The site on this YHS domain-containing protein poses a mixed chemical problem. Leucine and alanine offer a greasy surface, while nearby tyrosines and an arginine combine broad packing faces with polar groups that need partners when covered. The starting minibinder, 81 residues long, lays two helices across this site.

Target sequence: MLALVLPLLGAAGTAGAASLVTTIVTDPLTGIAIGGYDPVSYFTERTPQMGRGDFEYVWAGVPWHFASAANLEVFRRSPEIYAPQYGGHGAMGVARGYLSQGNPRIYTVFKQRLYFFYSPANREAFLLAPDQAALDGEAHWQSLSAQLSAR

Starting binder: SKKRTISELEFWIGVTKIDIKIEEHKLEEVKAAKAAAEAAGASERKVQRLQKKIDDVENEIYNLRKYLKKLQKEKAEAEAA

The predicted pose of the binder on its target:
């Protein structure tokens, strides 16, 4: 058991040694979740706010950035409330049974959950029947997230 | 959940076809933007970002076409029942 990695992987929970397994969409250059946008700010501000490196919290194996210490603390206490559904993957794609990148600038808050979309057209399609899309996405996400974890 | 009706399937087939056309147009635009950037001597990083965008659009079109076939199959099955 290699102690050097255990504290970081303990939060990630299940990855074997050397395996980087996350379901969270990250910036490919920095590894920061959801393009560095503050996930709490989607619920409190008219537009989402870019987070700062001064306010960083590692959750689900990746770093998250926040616009303030208060937002960081709110997220830390209840991250699953504020994190985007489907790890930030495009919600209409997940509802249709496939993975696509979610764009943190293309979103909706529906029934107090945050959804990202690949495109404005995807957001419009989701909103035509959002209860059904959310049900379909939930059903598909179990399989899709398992695929991500296995790679 | 509940089986979709033929009318509901036709509706979502239509929406999916629209989404495909929008992505096909976007693909043409991004390919043209990449070609223009290359001709203008843009940095390798900018060209790579445009190529990544092309790859993402192509992946979306692939998945949308696969989903469209699934809906069309479900409609055919509903019509046969």
């Amino acid at each position: 058991m290699l102690a050097l990695v255990l504290p970081l992987l303990g939060a990630a929970g299940t990855a074997g040694a050397a395996s980087l397994v996350t379901t969270i969409v990250t910036d490919p250059l920095t590894g920061i979740a959801i393009g560095g946008y503050d996930p709490v700010s989607y619920f409190t501000e008219r537009t989402p706010q870019m987070g700062r490196g001064d306010f960083e919290y590692v959750w689900a194996g990746v770093p998250w950035h926040f616009a303030s210490a208060a937002n960081l603390e709110v997220f830390r206490r209840s991250p699953e409330i504020y994190a985007p559904q489907y790890g930030g993957h495009g919600a209409m794609g997940v509802a249709r049974g496939y993975l696509s990148q979610g764009n943190p600038r293309i979103y909706t808050v529906f029934k107090q959950r945050l959804y990202f979309f690949y495109s404005p057209a995807n957001r419009e399609a989701f909103l035509l029947a959002p209860d059904q899309a959310a049900l379909d996405g939930e059903a598909h996400w179990q399989s899709l997230s398992a695929q991500l974890s296995a790679r | 959940s509940k089986k979709r009706t033929i009318s509901e399937l036709e509706f979502w087939i239509g929406v999916t076809k629209i989404d495909i056309k929008i992505e096909e147009h976007k693909l043409e635009e991004v390919k043209a933007a990449k070609a223009a950037a290359e001709a203008a001597g843009a940095s390798e990083r900018k060209v790579q970002r445009l190529q990544k965008k092309i790859d993402d659009v192509e992946n979306e079109i692939y998945n949308l076409r696969k989903y469209l076939k699934k809906l069309q199959k479900e409609k055919a099955e509903a019509e046969a029942a």

All structures and binding effects here are computed rather than measured, and they may be mistaken.

## Round 1: Two glutamates

E23T+E60M replaces binder glutamates that hydrogen-bond to target Y118 and Y98, respectively. Here is the call: predicted binding is far down from the start. No reliable bound structure emerges, but losing both tyrosine partners is a plausible cause.

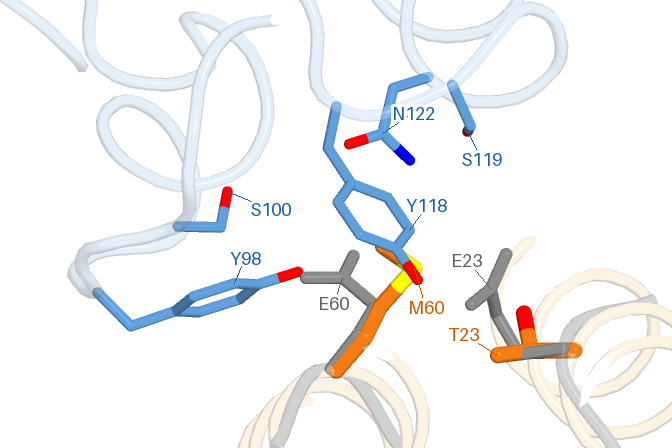
E23T+E60M overlaid on the earlier pose near target Y98 and Y118, with old side chains gray, new ones orange and target residues blue. Only one of the repeated predictions is pictured each time, with dashes for its possible hydrogen bonds; the discussion ignores those that don't recur across predictions.

## Round 2: Across both helices

F11V+V15R+E60Q+N63F changes two binder residues resting on target L128 and two on Y98. The variant likely ranks far below the start as a binder. Its R15 gains a salt bridge to target E124, but V11 loses contact and Q60 lacks the Y98 hydrogen bond. The losses may outweigh the new pairing.

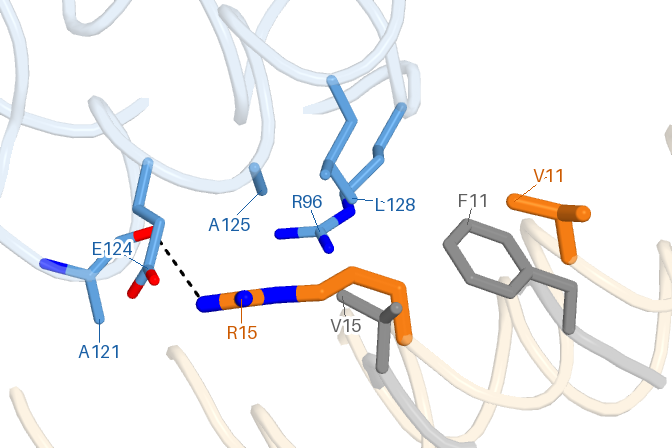
V15R+F11V beside target A121, E124 and L128.

## Round 3: Positions 45 and 64

In R45M+L64W, the old arginine grazes target L29 and the leucine lies against target R96. The model reports severely impaired binding. The placement is uncertain, though tryptophan may be too bulky for the leucine's space.

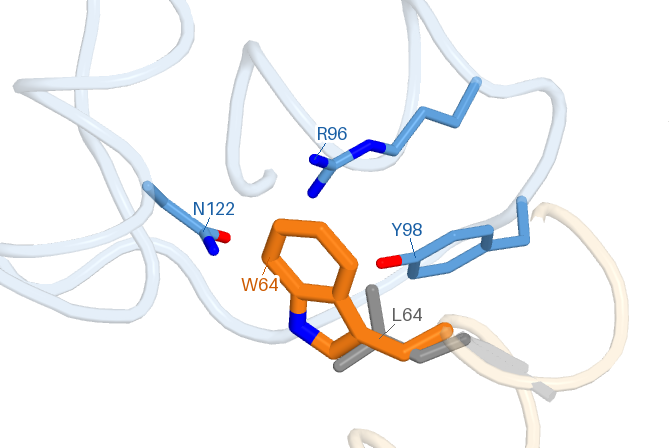
L64W overlaid on the earlier pose near target R96 and Y98.

## Round 4: Redistributing polarity

F11A+V57E+N59I+L64S alters binder F11 and L64, which cover target L128 and R96, and V57 and N59, which brush target Y118 and L99. Predicted binding is sharply down, with no dependable pose. Alanine and serine probably give up useful nonpolar surface.

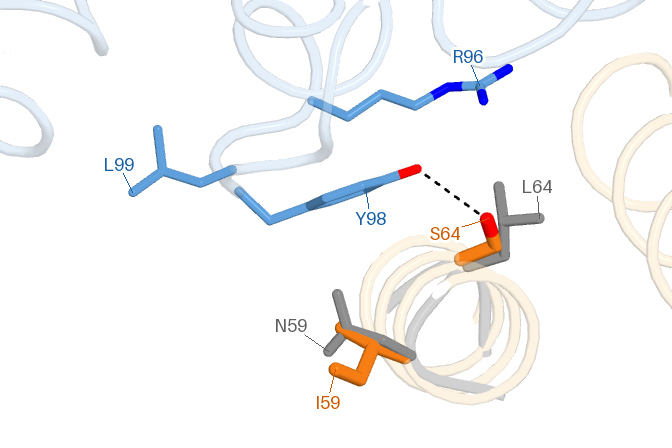
L64S+N59I near target R96, Y98 and L99.

## Round 5: Two hydroxyl groups

K26T+E60Y replaces a lysine skimming target Y118 and the glutamate bonded to target Y98. This binder likely ranks far below the start, and it cannot be placed with confidence. Tyrosine can hydrogen-bond, but may lack the shape or charge that suits position 60.

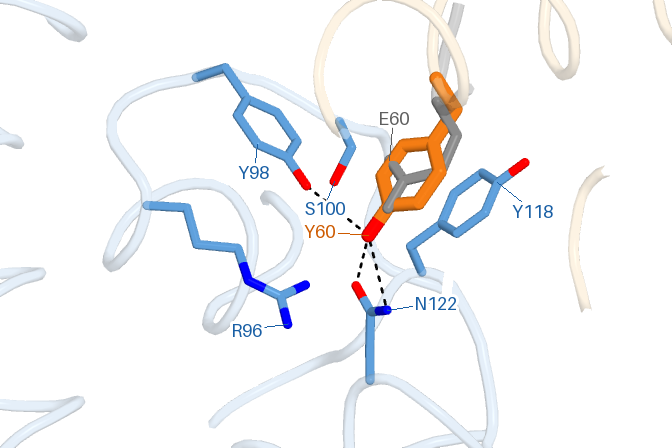
E60Y among target R96, Y98, Y118 and N122.

## Round 6: Neighbors in the first helix

In H25G+K26R, the histidine has no lasting target contact and the lysine just reaches target Y118. The model indicates improved binding, and both swaps are carried forward. Binder R26 only brushes target Y118 and S119, and G25 has no steady partner, so contacts do not explain the gain.

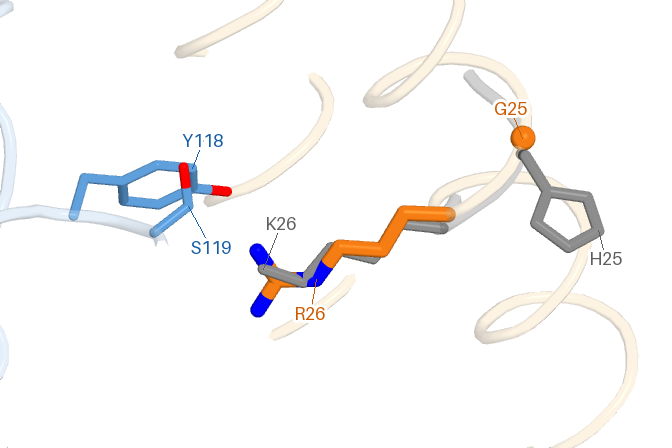
H25G+K26R near target Y118 and S119.

## Round 7: Positions 2 and 60

K2R+E60V changes a loop lysine grazing target Q132 and the glutamate against target Y98 and Y118. Here is the call: predicted binding is down from the best design so far. Binder R2 behaves like the lysine, while V60 keeps only its Y118 packing, making the lost Y98 interaction the likelier cause.

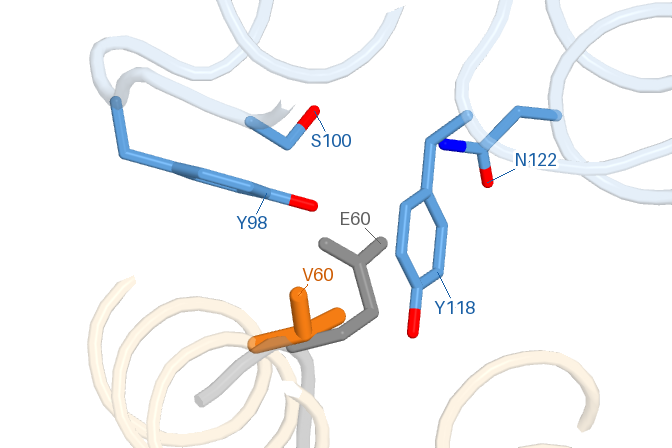
E60V beside target Y98 and Y118.

## Round 8: Neighbors in the second helix

N63I+L64E replaces binder residues lying on target Y98 and R96, respectively. The variant likely binds far more weakly than the best design so far, and its pose is unresolved. Glutamate near arginine looks attractive, but charge may not compensate for lost leucine packing.

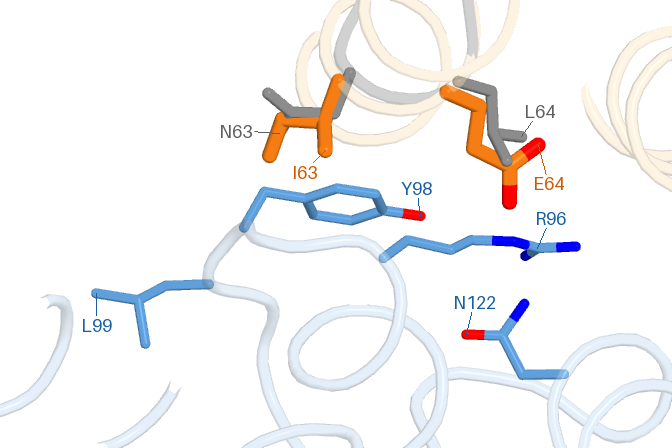
N63I+L64E overlaid on the earlier pose near target R96 and Y98.

## Round 9: Positions 2 and 22

K2R+I22A changes the lysine near target Q132 and an isoleucine resting on target A121. Modelled binding improves, and both swaps stay. Binder R2 still only grazes Q132 and A22 loses the A121 contact, leaving the benefit unexplained.

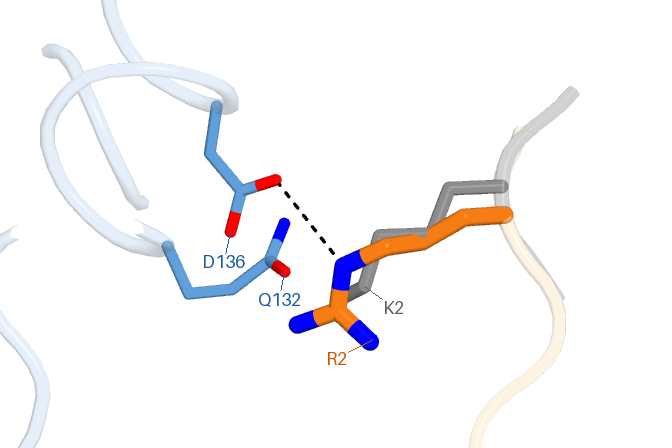
K2R near target Q132 and D136.

## Round 10: Three rings and an amide

W12Y+E23N+E60F+K70Y changes the tryptophan on target L128 and A129, the glutamates bonded to target Y118, Y98 and now N122, and a lysine skimming target H140. The computed call is that binding is far down. No trustworthy pose results, and disruption of the glutamates' hydrogen bonds may contribute.

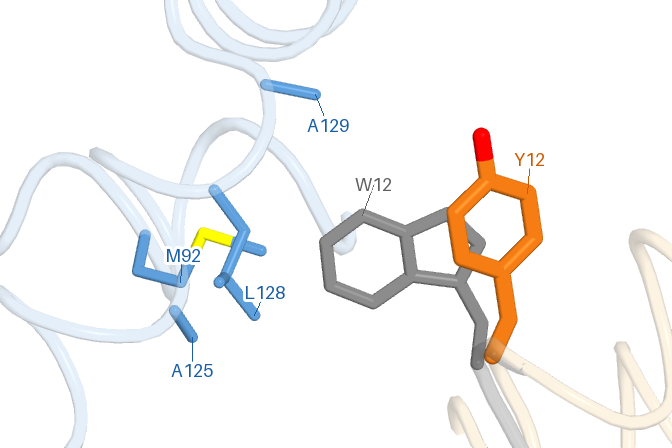
W12Y overlaid on the earlier pose near target M92, L128 and A129.

## Round 11: Positions 12 and 56

W12Y+D56H replaces that same tryptophan on target L128 and A129, plus an aspartate just reaching target Y118. The binder likely ranks below the best design so far. Its Y12 and H56 make only glancing contacts, and E60 loses its bond to target N122. The smaller ring probably covers the nonpolar patch less well.

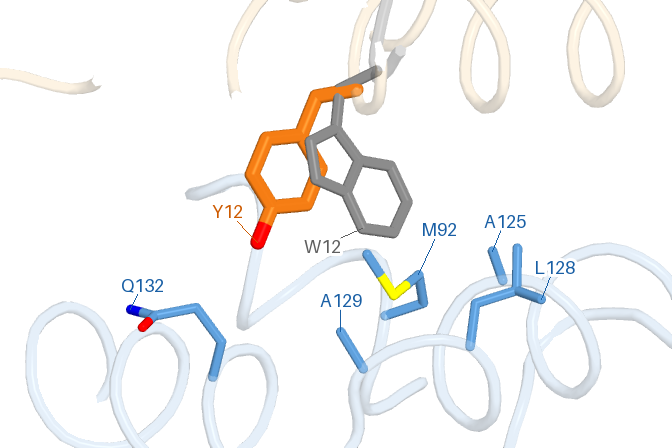
W12Y beside target L128, A129 and Q132.

## Round 12: Around target Y118

E23D+R26Y+V57A+E60F alters both hydrogen-bonding glutamates and two binder residues at the fringe of target Y118. The model gives greatly impaired binding. Binder F60 lies against target Y98, S100, Y118 and N122, but neither it nor the shorter D23 keeps the hydrogen bonds. Broader packing apparently cannot replace them.

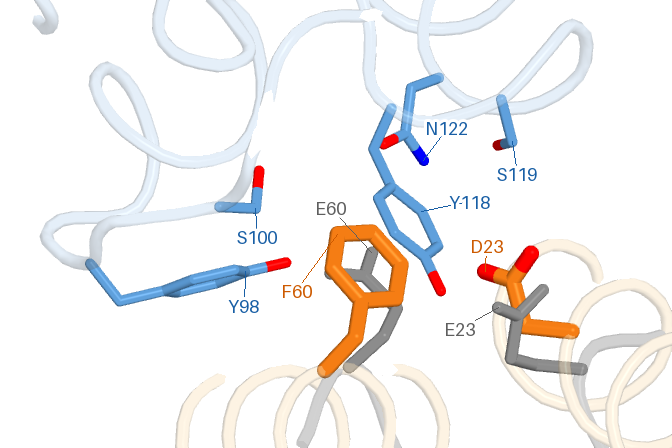
E60F+E23D among target Y98, Y118, S119 and N122.

## Round 13: Moving a positive charge

R2N+N63K replaces the arginine grazing target Q132 and the asparagine on target Y98. Here is the call: expected binding is down. Binder K63 adds a hydrogen bond to the backbone of target L99, but N2 loses contact and E60 loses its bond to target N122, which may cost more.

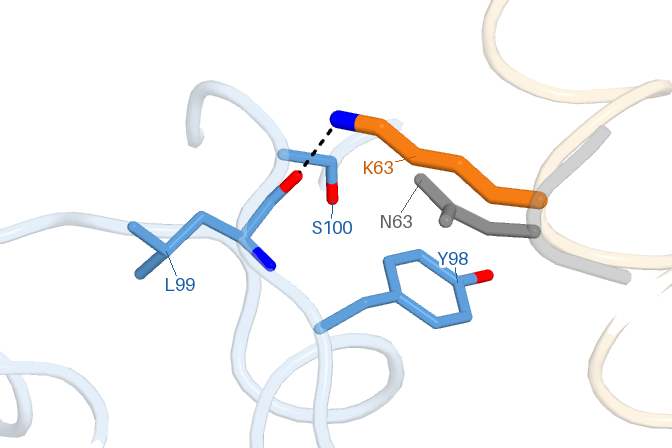
N63K beside target Y98, L99 and S100.

## Round 14: Rearranging charges

In D19T+E24K+A42S+N59D, binder D19 forms a salt bridge with target R96, N59 brushes target L99, and the others have no steady contact. The variant likely ranks above the best design so far as a binder, and all four swaps are kept.

Binder T19 now rests on target A121 and V15 on A125. Binder E23 moves its hydrogen bond from target Y118 to S119, while the backbone of binder V57 bonds to Y118. The helices may settle more favorably, although no single swap can take the credit.

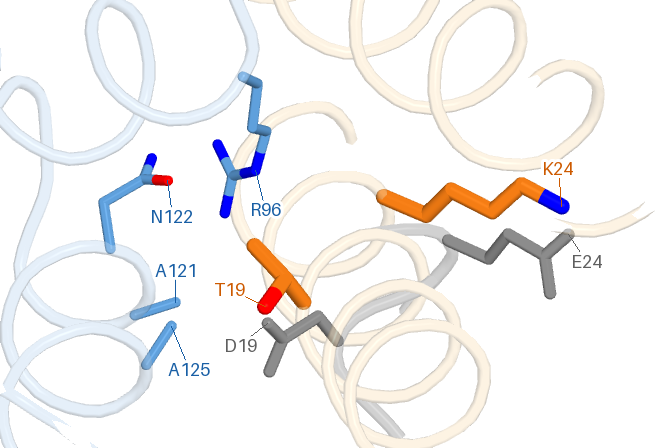
D19T+E24K with target R96, A121 and A125.

## Round 15: Positions 1 and 63

S1D+N63W changes a serine with no stable target contact and the asparagine on target Y98. Modelled binding is essentially unaltered, and neither swap is kept. Binder W63 also lies on Y98, suggesting room for a large ring but little reward.

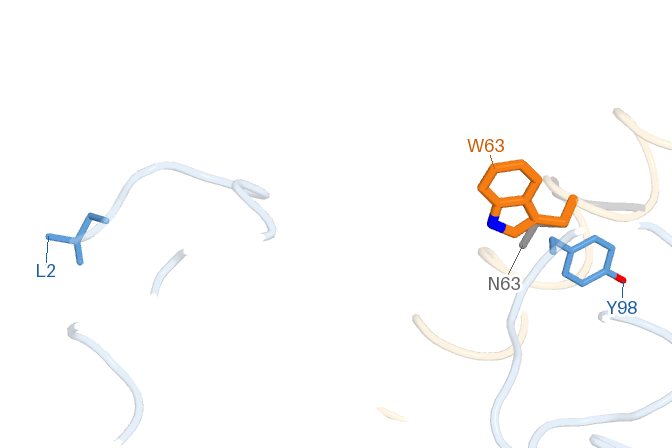
N63W near target L2 and Y98.

## Round 16: Shuffling aromatics

F11W+D59N+E60F+Y67G changes binder F11 on target L128 and A129, the unengaged D59, and Y67 on target R96. It also replaces E60, which now pairs with R96 while bonding to target Y98 and N122. Predicted binding is steeply down, without a credible pose. Removing two partners of R96 could be responsible.

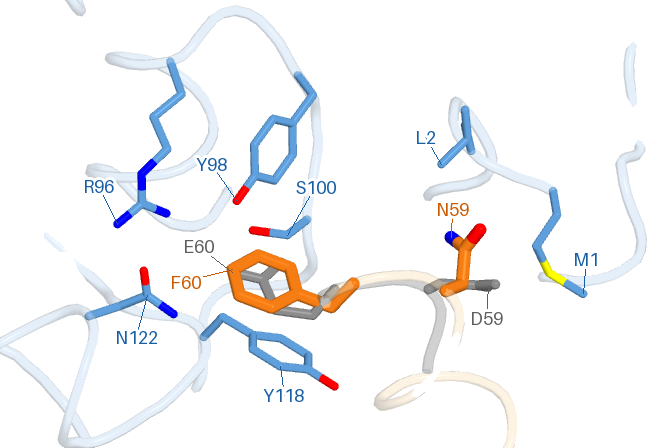
E60F+D59N overlaid on the earlier pose near target R96, Y98 and Y118.

## Round 17: Larger side chains

T19I+D56Y+V57L+E60Y replaces the threonine on target A121, two residues whose backbones bond to target Y118, and the glutamate paired with target R96. The binder likely falls far below the best design so far. Its placement is unclear, so crowding and lost polar bonds remain guesses.

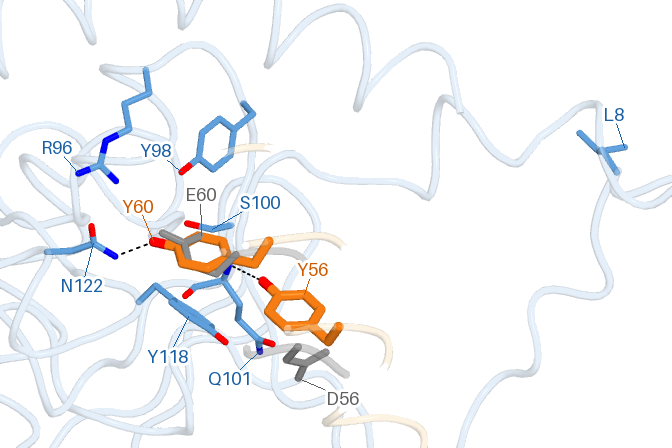
E60Y+D56Y among target R96, Y98, Q101 and Y118.

## Round 18: Positions 11 and 60

F11Y+E60L alters the ring on target L128 and A129 and the glutamate linking target R96, Y98 and N122. The model returns heavily impaired binding and no settled pose. Leucine cannot make those polar bonds, and the added hydroxyl may suit a greasy patch poorly.

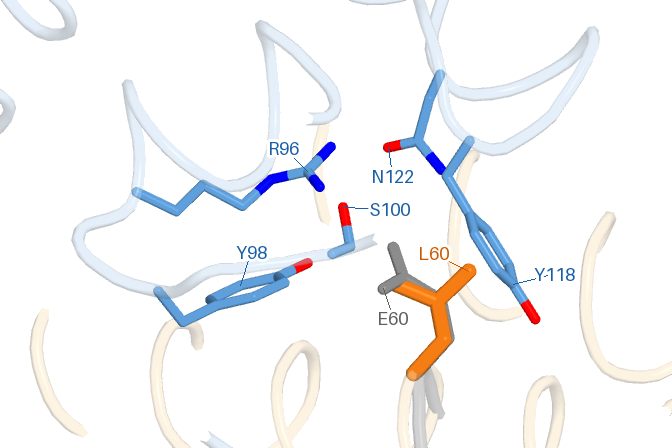
E60L overlaid on the earlier pose near target R96, Y98 and N122.

## What this target favors

The best design overall comes from round 14 and is predicted to bind far better than the start, with a confidently modelled interface. It carries K2R+D19T+I22A+E24K+H25G+K26R+A42S+N59D.

Final binder: SRKRTISELEFWIGVTKITIKAEKGRLEEVKAAKAAAEAAGSSERKVQRLQKKIDDVEDEIYNLRKYLKKLQKEKAEAEAA

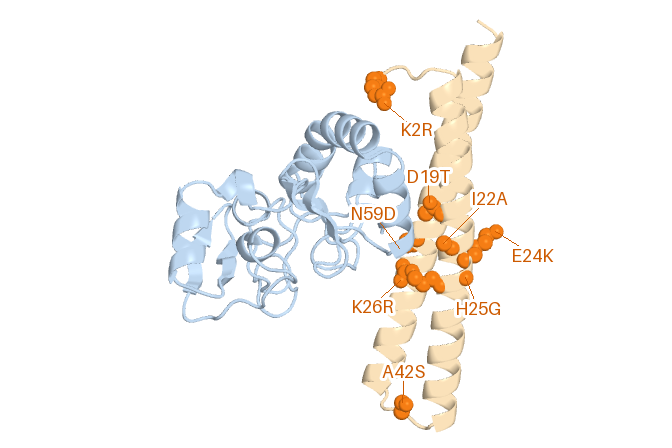
The final complex, with the target pale blue, the binder pale orange and side chains that differ from the start as orange spheres.

On the binder's first helix, the predictions favor large aromatics at F11 and W12 and a compact nonpolar V15, together covering target M92, A125, L128 and A129. A small, neutral T19 fits against target A121, and E23 has the reach to bond to target S119. In the preceding loop, binder R2 pairs with target D136.

On the second helix, they favor glutamate at 60, whose carboxylate engages target R96, Y98 and N122 while the side chain lies against both tyrosines. Every variant replacing it fares worse, though each also carries other swaps. Binder L64 and Y67 supply nonpolar surface against target R96, the backbone at 56 and 57 holds target Y118, and position 63 accommodates asparagine or tryptophan.

The predictions argue against trading the glutamates at 23 and 60 for shorter or greasier residues, shrinking the rings at 11 and 12, or making position 64 bulky or polar. They favor keeping this core intact and varying the residues around it.